User: I have a target, the very short patch repair protein from Mycobacteriales, and a 64-residue minibinder as the starting design.
Target sequence: MRKILHSRGIRFRTDVKLEADLRTRADIAWRQLGLAIFIDGCFWHGCPEHATRPAANADWWARKLDNNVERDRQTDAVLRGRGWVVRRYWEHECADSVADDISSAINLLRLRPDRP
Starting binder: SEAELFRLLGFLRHMMRKSPEFAELFRSELRAEKERQGGKLTNAQFVEFLRRLKRRIQEIERAR

Backbone model:
Amino acid sequence: MRKILHSRGIRFRTDVKLEADLRTRADIAWRQLGLAIFIDGCFWHGCPEHATRPAANADWWARKLDNNVERDRQTDAVLRGRGWVVRRYWEHECADSVADDISSAINLLRLRPDRP
Amino acid sequence: SEAELFRLLGFLRHMMRKSPEFAELFRSELRAEKERQGGKLTNAQFVEFLRRLKRRIQEIERAR
């Protein structure tokens, strides 16, 4: 996806801290446009302590999933309340389709440059 | 396997995060599946439930 954006002449920053008082970092961002991109991946990756979890079952996983989704939603609401446009993509989505969607968002935001 | 479980959870987190409709679908379908299975799901039943739910979400997205 980043290679395609670059080939289209689109410049971007990666791993961007969006707000000084928030821990949230966007995978890609354009501060002047107020556009933040998040690439969502696997739920857990390589944590050794997962093998020692006490009796995790369907109810535990469902609760964990709901809690994570709610936390992410609250973060996004804060960012949007501060003027960010937030877009989320799944890491296994087609890179061309994601790049097209990002390009369209950039073009739309450039047509509406008035921000307070 | 754990790898498949984590990929399924990651996909669902993404879709539920993106759309409140899919968050409600997860909750309602999980409740219905637990009722069909006698109130609880084994881990194997949960993984299979997640596989079916993922396919259903992908079908809904294609129809849009």
């Amino acid at each position: 996806m980043r290679k395609i954006l670059h080939s289209r002449g689109i410049r971007f920053r990666t791993d961007v801290k969006l707000e000084a008082d928030l821990r949230t970092r966007a995978d890609i961002a354009w501060r002047q446009l107020g556009l933040a991109i998040f690439i969502d991946g696997c739920f857990w990756h390589g944590c050794p302590e997962h093998a020692t979890r006490p009796a995790a079952n369907a109810d535990w996983w469902a609760r964990k999933l709901d809690n994570n989704v709610e936390r992410d939603r609250q973060t996004d609401a804060v960012l949007r309340g501060r003027g960010w446009v937030v877009r989320r993509y799944w890491e296994h989505e087609c890179a061309d389709s994601v790049a097209d969607d990002i390009s369209s968002a950039i073009n739309l935001l450039r047509l509406r440059p008035d921000r307070p | 396997s754990e790898a498949e479980l984590f990929r399924l959870l990651g996909f669902l987190r993404h879709m539920m995060r993106k759309s409140p409709e899919f968050a409600e679908l997860f909750r309602s379908e999980l409740r219905a599946e637990k009722e069909r299975q006698g109130g609880k799901l084994t881990n194997a039943q949960f993984v299979e439930f997640l596989r079916r739910l993922k396919r259903r979400i992908q079908e809904i997205e294609r129809a849009r």
Where does the binder sit, and how are its mutants judged?

Model: It lies across a mixed patch of the target. F43, W44, W61, A62, L65 and V69 offer greasy and aromatic surface, D40, D59, D66, E70 and D72 bring negative charge, and R73 and R88 bring positive charge. Binder helix 1 makes most of the contacts, and helices 2 and 3 cover the edge around D59, A58 and W61. Structures and rankings here are all computed; nothing has been measured in a lab. Each mutant is compared with the running best, which for now is the starting design.

User: Take F6L+R13E+R27I first. F6 and R13 are in helix 1, R27 in helix 2. What happens?

Model: The F6L+R13E+R27I mutant ranks far lower, so the start remains the running best. In the start, F6 lies against the target's W44 and W61, R13 forms a salt bridge with D72, and R27 forms one with D66. The mutant's pose is too uncertain to read new contacts. E13 would probably be repelled by D72, but three substitutions came together and the blame can't be divided.

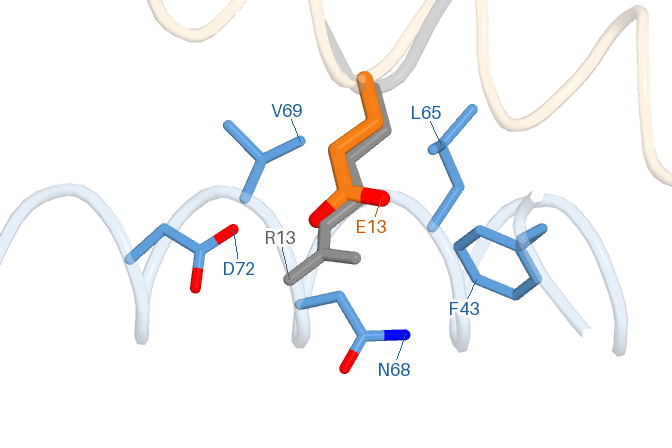
R13E, with the old side chain in gray, the new one in orange and the target's F43, L65, N68, V69 and D72 in blue, the mutant being laid onto the earlier pose. In every panel, a dashed line is a polar contact in that particular model; only those that persist from model to model count as bonds in the text.

User: And R13A alone?

Model: R13A is predicted to boost binding by a large margin, and it becomes the running best. R13 touches the target's F43, L65 and V69 and pairs with D72, but it also sits near R71, a like charge. A13 keeps only the contact with F43. Meanwhile the binder's R17 gains contact with D40 and a hydrogen bond to N68. Losing a bulky, like-charged neighbor of R71 probably outweighs losing the salt bridge.

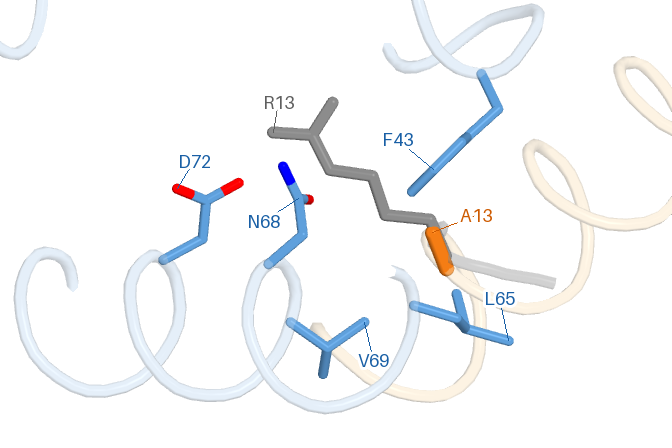
R13A beside the target's F43, L65, N68, V69 and D72.

User: Next, T42W, in the loop before helix 3.

Model: T42W is predicted to destabilize the complex severely, so A13 stays and T42 is kept. T42 makes only slight contact with the target's A58, and W42 finds no lasting contact at all. Nearby, the binder's N43 loses its hydrogen bond to the backbone of A58, and F46 loses A62. The large indole is probably too big for this spot and disturbs its neighbors.

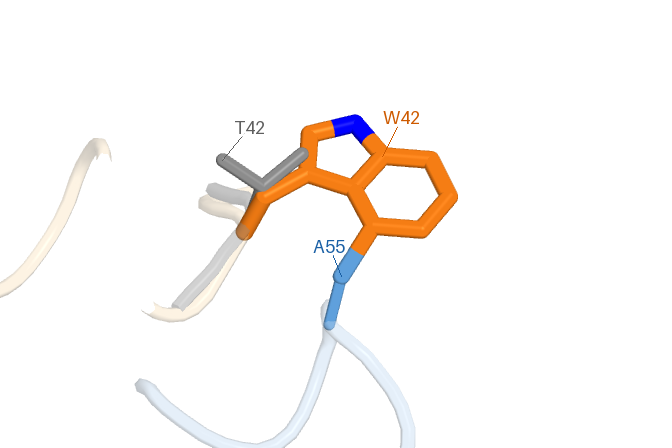
T42W near the target's A55, with the old binder laid onto the new pose.

User: What about E2R+H14Q+T42D?

Model: This mutant ranks far lower, and the running best is unchanged. E2 has no lasting target contact, and neither does R2; D42 touches A58 as slightly as T42 did. The clear change is at position 14 in helix 1. H14 hydrogen-bonds to the target's D40 and rests against R88, Y89 and W90, whereas Q14 only grazes W90 and E93. Glutamine lacks the aromatic ring, which may matter here, though the substitutions weren't tested separately.

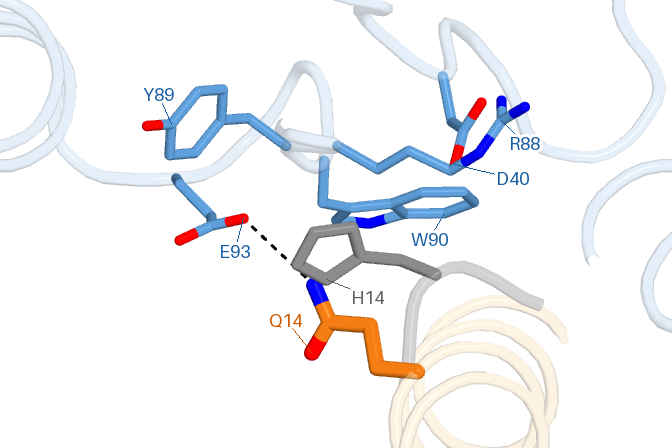
H14Q beside the target's D40, R88, Y89, W90 and E93.

User: Then K18Q+P20I+R27S, around the end of helix 1 and in helix 2?

Model: K18Q+P20I+R27S ranks level with the running best, so it isn't carried forward. Q18 lies against the target's R88 more firmly than K18 did, and I20 still touches R73, as P20 does. S27 gives up R27's salt bridges with D66 and E70. New backbone hydrogen bonds from the binder's M16 and R17 to R73 may offset that loss.

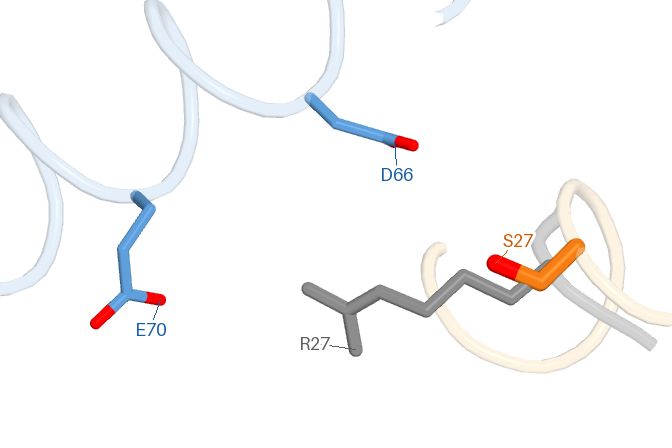
R27S beside the target's D66 and E70.

User: Now F6G+K18R+P20E.

Model: F6G+K18R+P20E is predicted to boost binding, and all three substitutions join A13 in the running best. G6 gives up F6's contacts with the target's W44 and W61 but keeps the backbone hydrogen bond with F43. R18 rests against R88, and E20 adds a salt bridge with R73, a sensible pairing of opposite charges. The binder's E2 and L5 now reach W44, perhaps because glycine leaves room. The gain belongs to the trio.

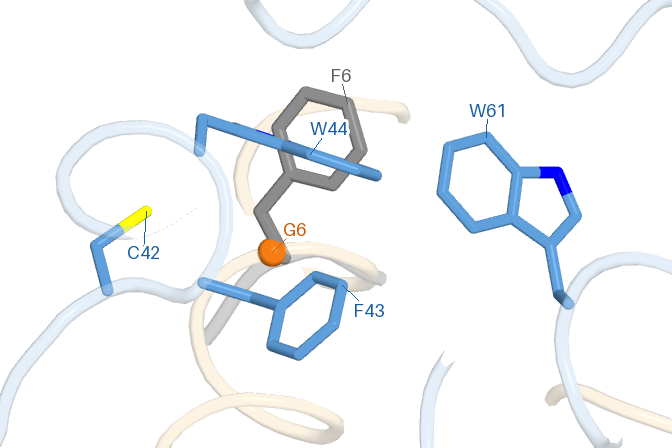
F6G beside the target's C42, F43, W44 and W61.

User: How does E2D+L5I+N43M fare?

Model: This mutant ranks higher, so D2, I5 and M43 are carried forward. D2 keeps the backbone hydrogen bond to the target's W44 and adds one to H50, while I5 holds L5's place against W44. In helix 3, M43 trades N43's hydrogen bond to the backbone of A58 for contact with A58 and W61. A greasy side chain plausibly suits that surface, though the gain can't be assigned to one substitution.

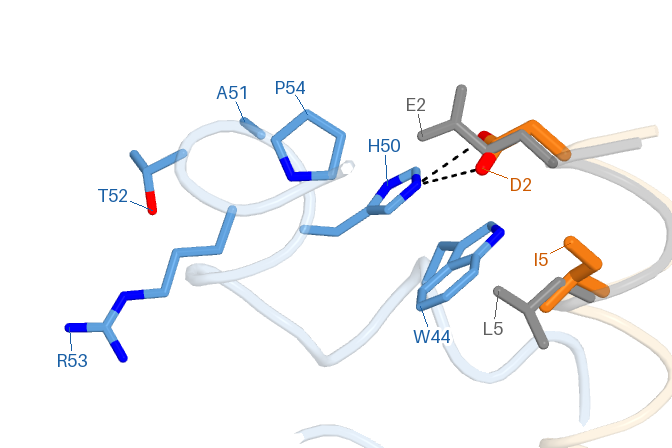
E2D and L5I beside the target's W44, H50, A51, T52, R53 and P54.

User: Try D2Q+H14F+K34F on that.

Model: D2Q+H14F+K34F is predicted to diminish binding greatly, and the running best stands. F14 still covers the target's D40, R88, Y89 and W90, but loses H14's hydrogen bond to D40. F34, in helix 2, touches D59 without K34's salt bridge. Q2 loses the bond to H50. Putting greasy rings in place of polar partners for two acids is a likely cost, with the shares unknown.

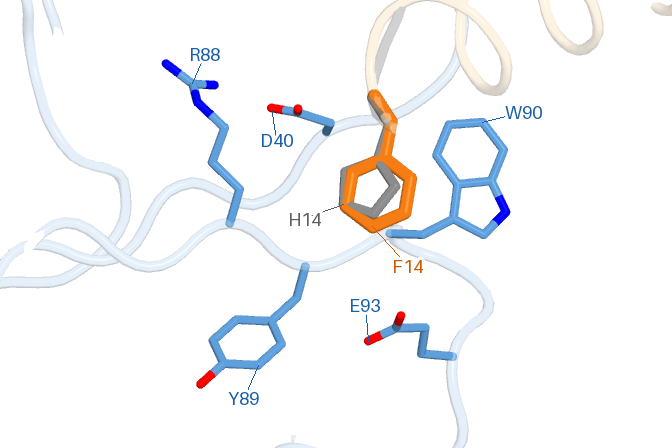
H14F beside the target's D40, R88, Y89, W90 and E93.

User: And D2R+E20P+M43D?

Model: D2R+E20P+M43D ranks lower, so nothing changes. R2 keeps the backbone bond to the target's W44 and reaches the backbone of H50. P20 still touches R73 but can't form E20's salt bridge. D43 bonds to the backbone of A58 and loses W61, and I5 lets go of W44. The lost charge pair and lost greasy contact may both contribute.

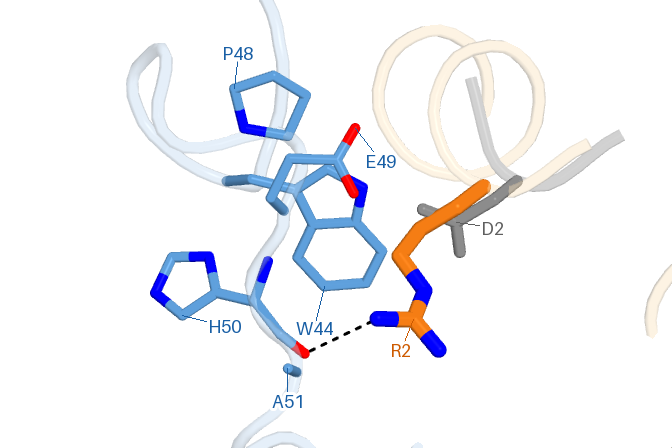
D2R beside the target's W44, P48, E49, H50 and A51.

User: What does R27Y+T42L+M43L do?

Model: It is predicted to destabilize the complex strongly, and the running best holds. Y27 keeps a hydrogen bond to the target's D66 but loses R27's salt bridges with D66 and E70. L42 has no lasting contact, and L43 touches A55, A56 and W61 only lightly, where M43 sits firmly against A58 and W61. Leucine's shorter side chain may reach less well, but the three effects are tangled together.

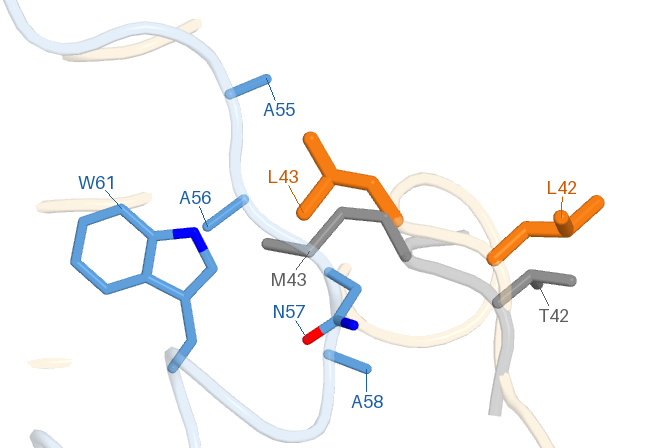
M43L and T42L beside the target's A55, A56, N57, A58 and W61.

User: Then G6F+F26Y+M43L, which puts phenylalanine back at position 6?

Model: G6F+F26Y+M43L ranks lower and isn't kept. F6 regains the target's W44 and W61 and still pairs with the backbone of F43. However, D2 loses its bonds to W44 and H50, and I5 loses W44. Y26 keeps L65 and bonds to the backbone of A62, while L43 again makes only light contact. The bulky ring may crowd out its helix 1 neighbors, though M43L and F26Y share the blame.

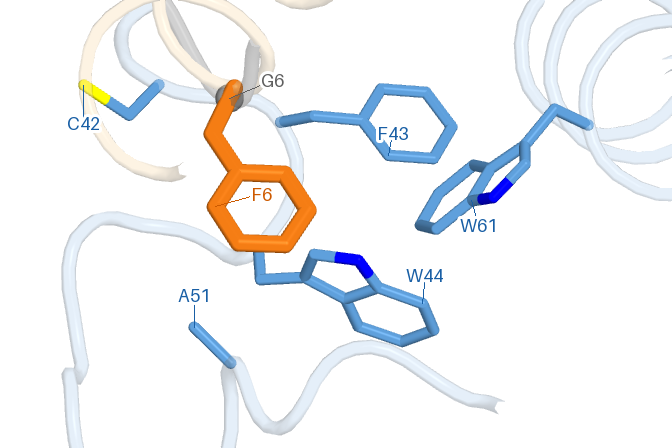
G6F beside the target's C42, F43, W44, A51 and W61.

User: R7M+M16E+R18Y, all in helix 1?

Model: R7M+M16E+R18Y ranks far lower, leaving the running best as it was. R7 makes only slight target contact, M16 covers L65 and V69, and R18 rests against R88. The mutant's pose is too unsure to show what replaces these. A charged E16 facing greasy L65 and V69 is a plausible problem, but it isn't isolated.

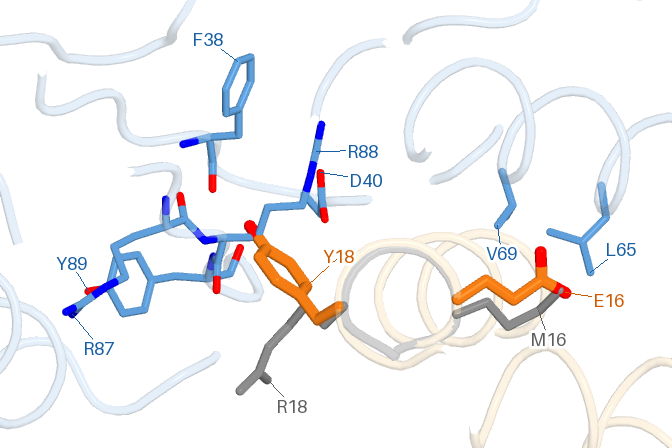
R18Y and M16E beside the target's F38, D40, L65, V69, R87, R88 and Y89, laid onto the earlier pose.

User: F11P+H14P+R27K?

Model: This mutant is predicted to diminish binding drastically, and it is dropped. F11 lies against the target's W90, H14 serves D40 and its neighbors, and R27 pairs with D66 and E70. No reliable pose shows the new contacts. Proline generally disrupts helices, and two of them within helix 1 probably distort it; R27K at least keeps the positive charge.

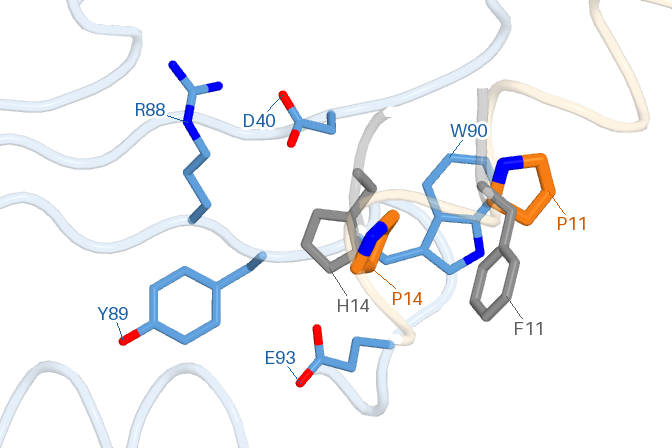
H14P and F11P beside the target's D40, R88, Y89, W90 and E93, laid onto the earlier pose.

User: And D2S by itself?

Model: D2S ranks about the same, so D2 stays. S2 keeps the backbone hydrogen bond to the target's W44 but loses D2's bond to H50. As a lone substitution, it suggests that the H50 bond adds little to the prediction.

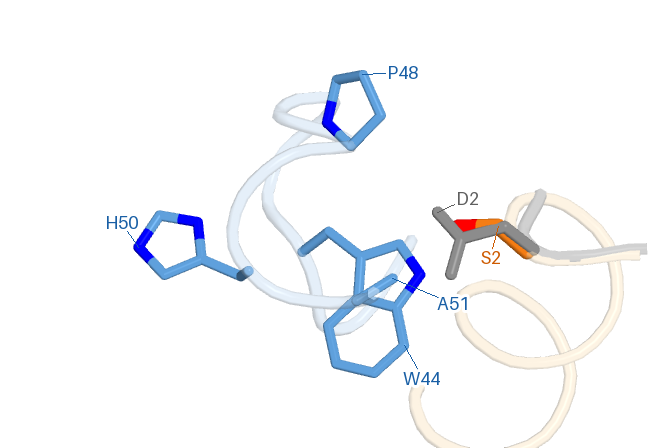
D2S beside the target's W44, P48, H50 and A51.

User: What of I5Q+R17T+R27L?

Model: I5Q+R17T+R27L ranks far lower, and the running best is untouched. R17 is the busiest residue affected: it forms salt bridges with the target's D40 and D72, hydrogen-bonds to N68, and lies against V69 and R88. The new pose can't be trusted for contacts. Threonine is short and uncharged, so it can't replace those salt bridges, but I5 and R27 changed too.

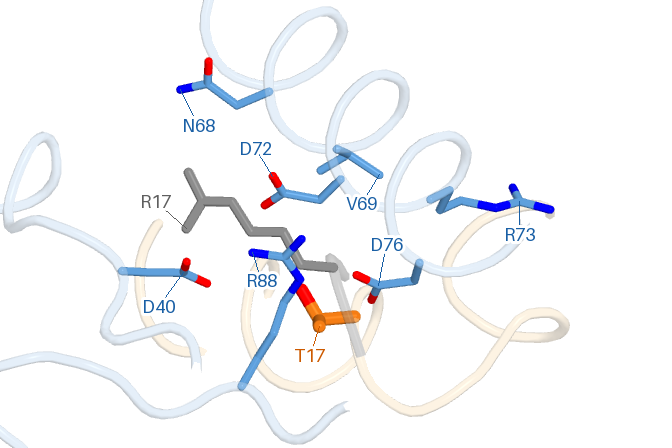
R17T beside the target's D40, N68, V69, D72, R73, D76 and R88.

User: And L9I+G10A+R17Q?

Model: L9I+G10A+R17Q is predicted to destabilize the complex badly, so it isn't adopted. L9 covers the target's F43 and W44, G10 passes close to G41 and C42, and R17 holds D40 and D72. Again, the new contacts can't be read. Glutamine is polar but uncharged, so losing R17's salt bridges is a likely part of the cost, not provably all of it.

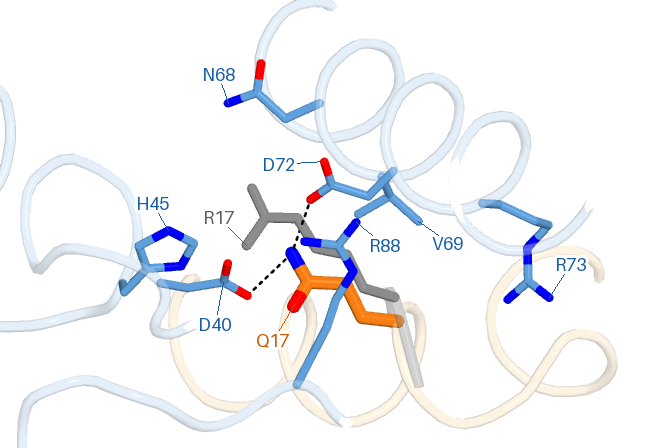
R17Q beside the target's D40, H45, N68, V69, D72, R73 and R88.

User: Which design comes out on top, and what does this target want from a binder?

Model: The overall best is the mutant from E2D+L5I+N43M, which also carries R13A and F6G+K18R+P20E. It ranks far higher than the start.
Final binder: SDAEIGRLLGFLAHMMRRSEEFAELFRSELRAEKERQGGKLTMAQFVEFLRRLKRRIQEIERAR

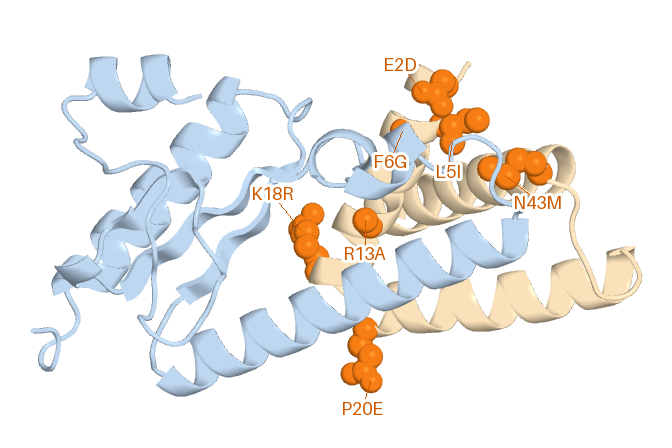
The whole final complex, with the target in pale blue, the binder in pale orange and the side chains that differ from the start as orange spheres.

The predictions favor a helix 1 that meets the target's F43 and W44 with small or greasy residues. Position 13 gives the clearest lesson: alanine alone helps greatly, while glutamate appears only in a failed trio. Glycine at 6 came in with a winning trio, and returning to phenylalanine came with a loss, so a small residue looks preferable there.

Position 17 seems to want arginine for D40 and D72, since both uncharged replacements sit in mutants that rank far lower. Position 14 seems to want histidine, which offers both a ring and a hydrogen bond to D40; glutamine, phenylalanine and proline all came with large losses. Position 16 favors a greasy side chain against L65 and V69, and position 20 an acid for R73.

Near A58 and W61, methionine at 43 looks better than leucine or aspartate, though always in mixed company. Tryptophan at 42 is best avoided, on firmer evidence because it was tested alone. Positions 2 and 27 are less clear: serine at 2 changes nothing, and serine at 27 came in a trio that ranked level, so neither the H50 bond nor R27's salt bridges look essential. Whether any of these designs really binds remains unknown.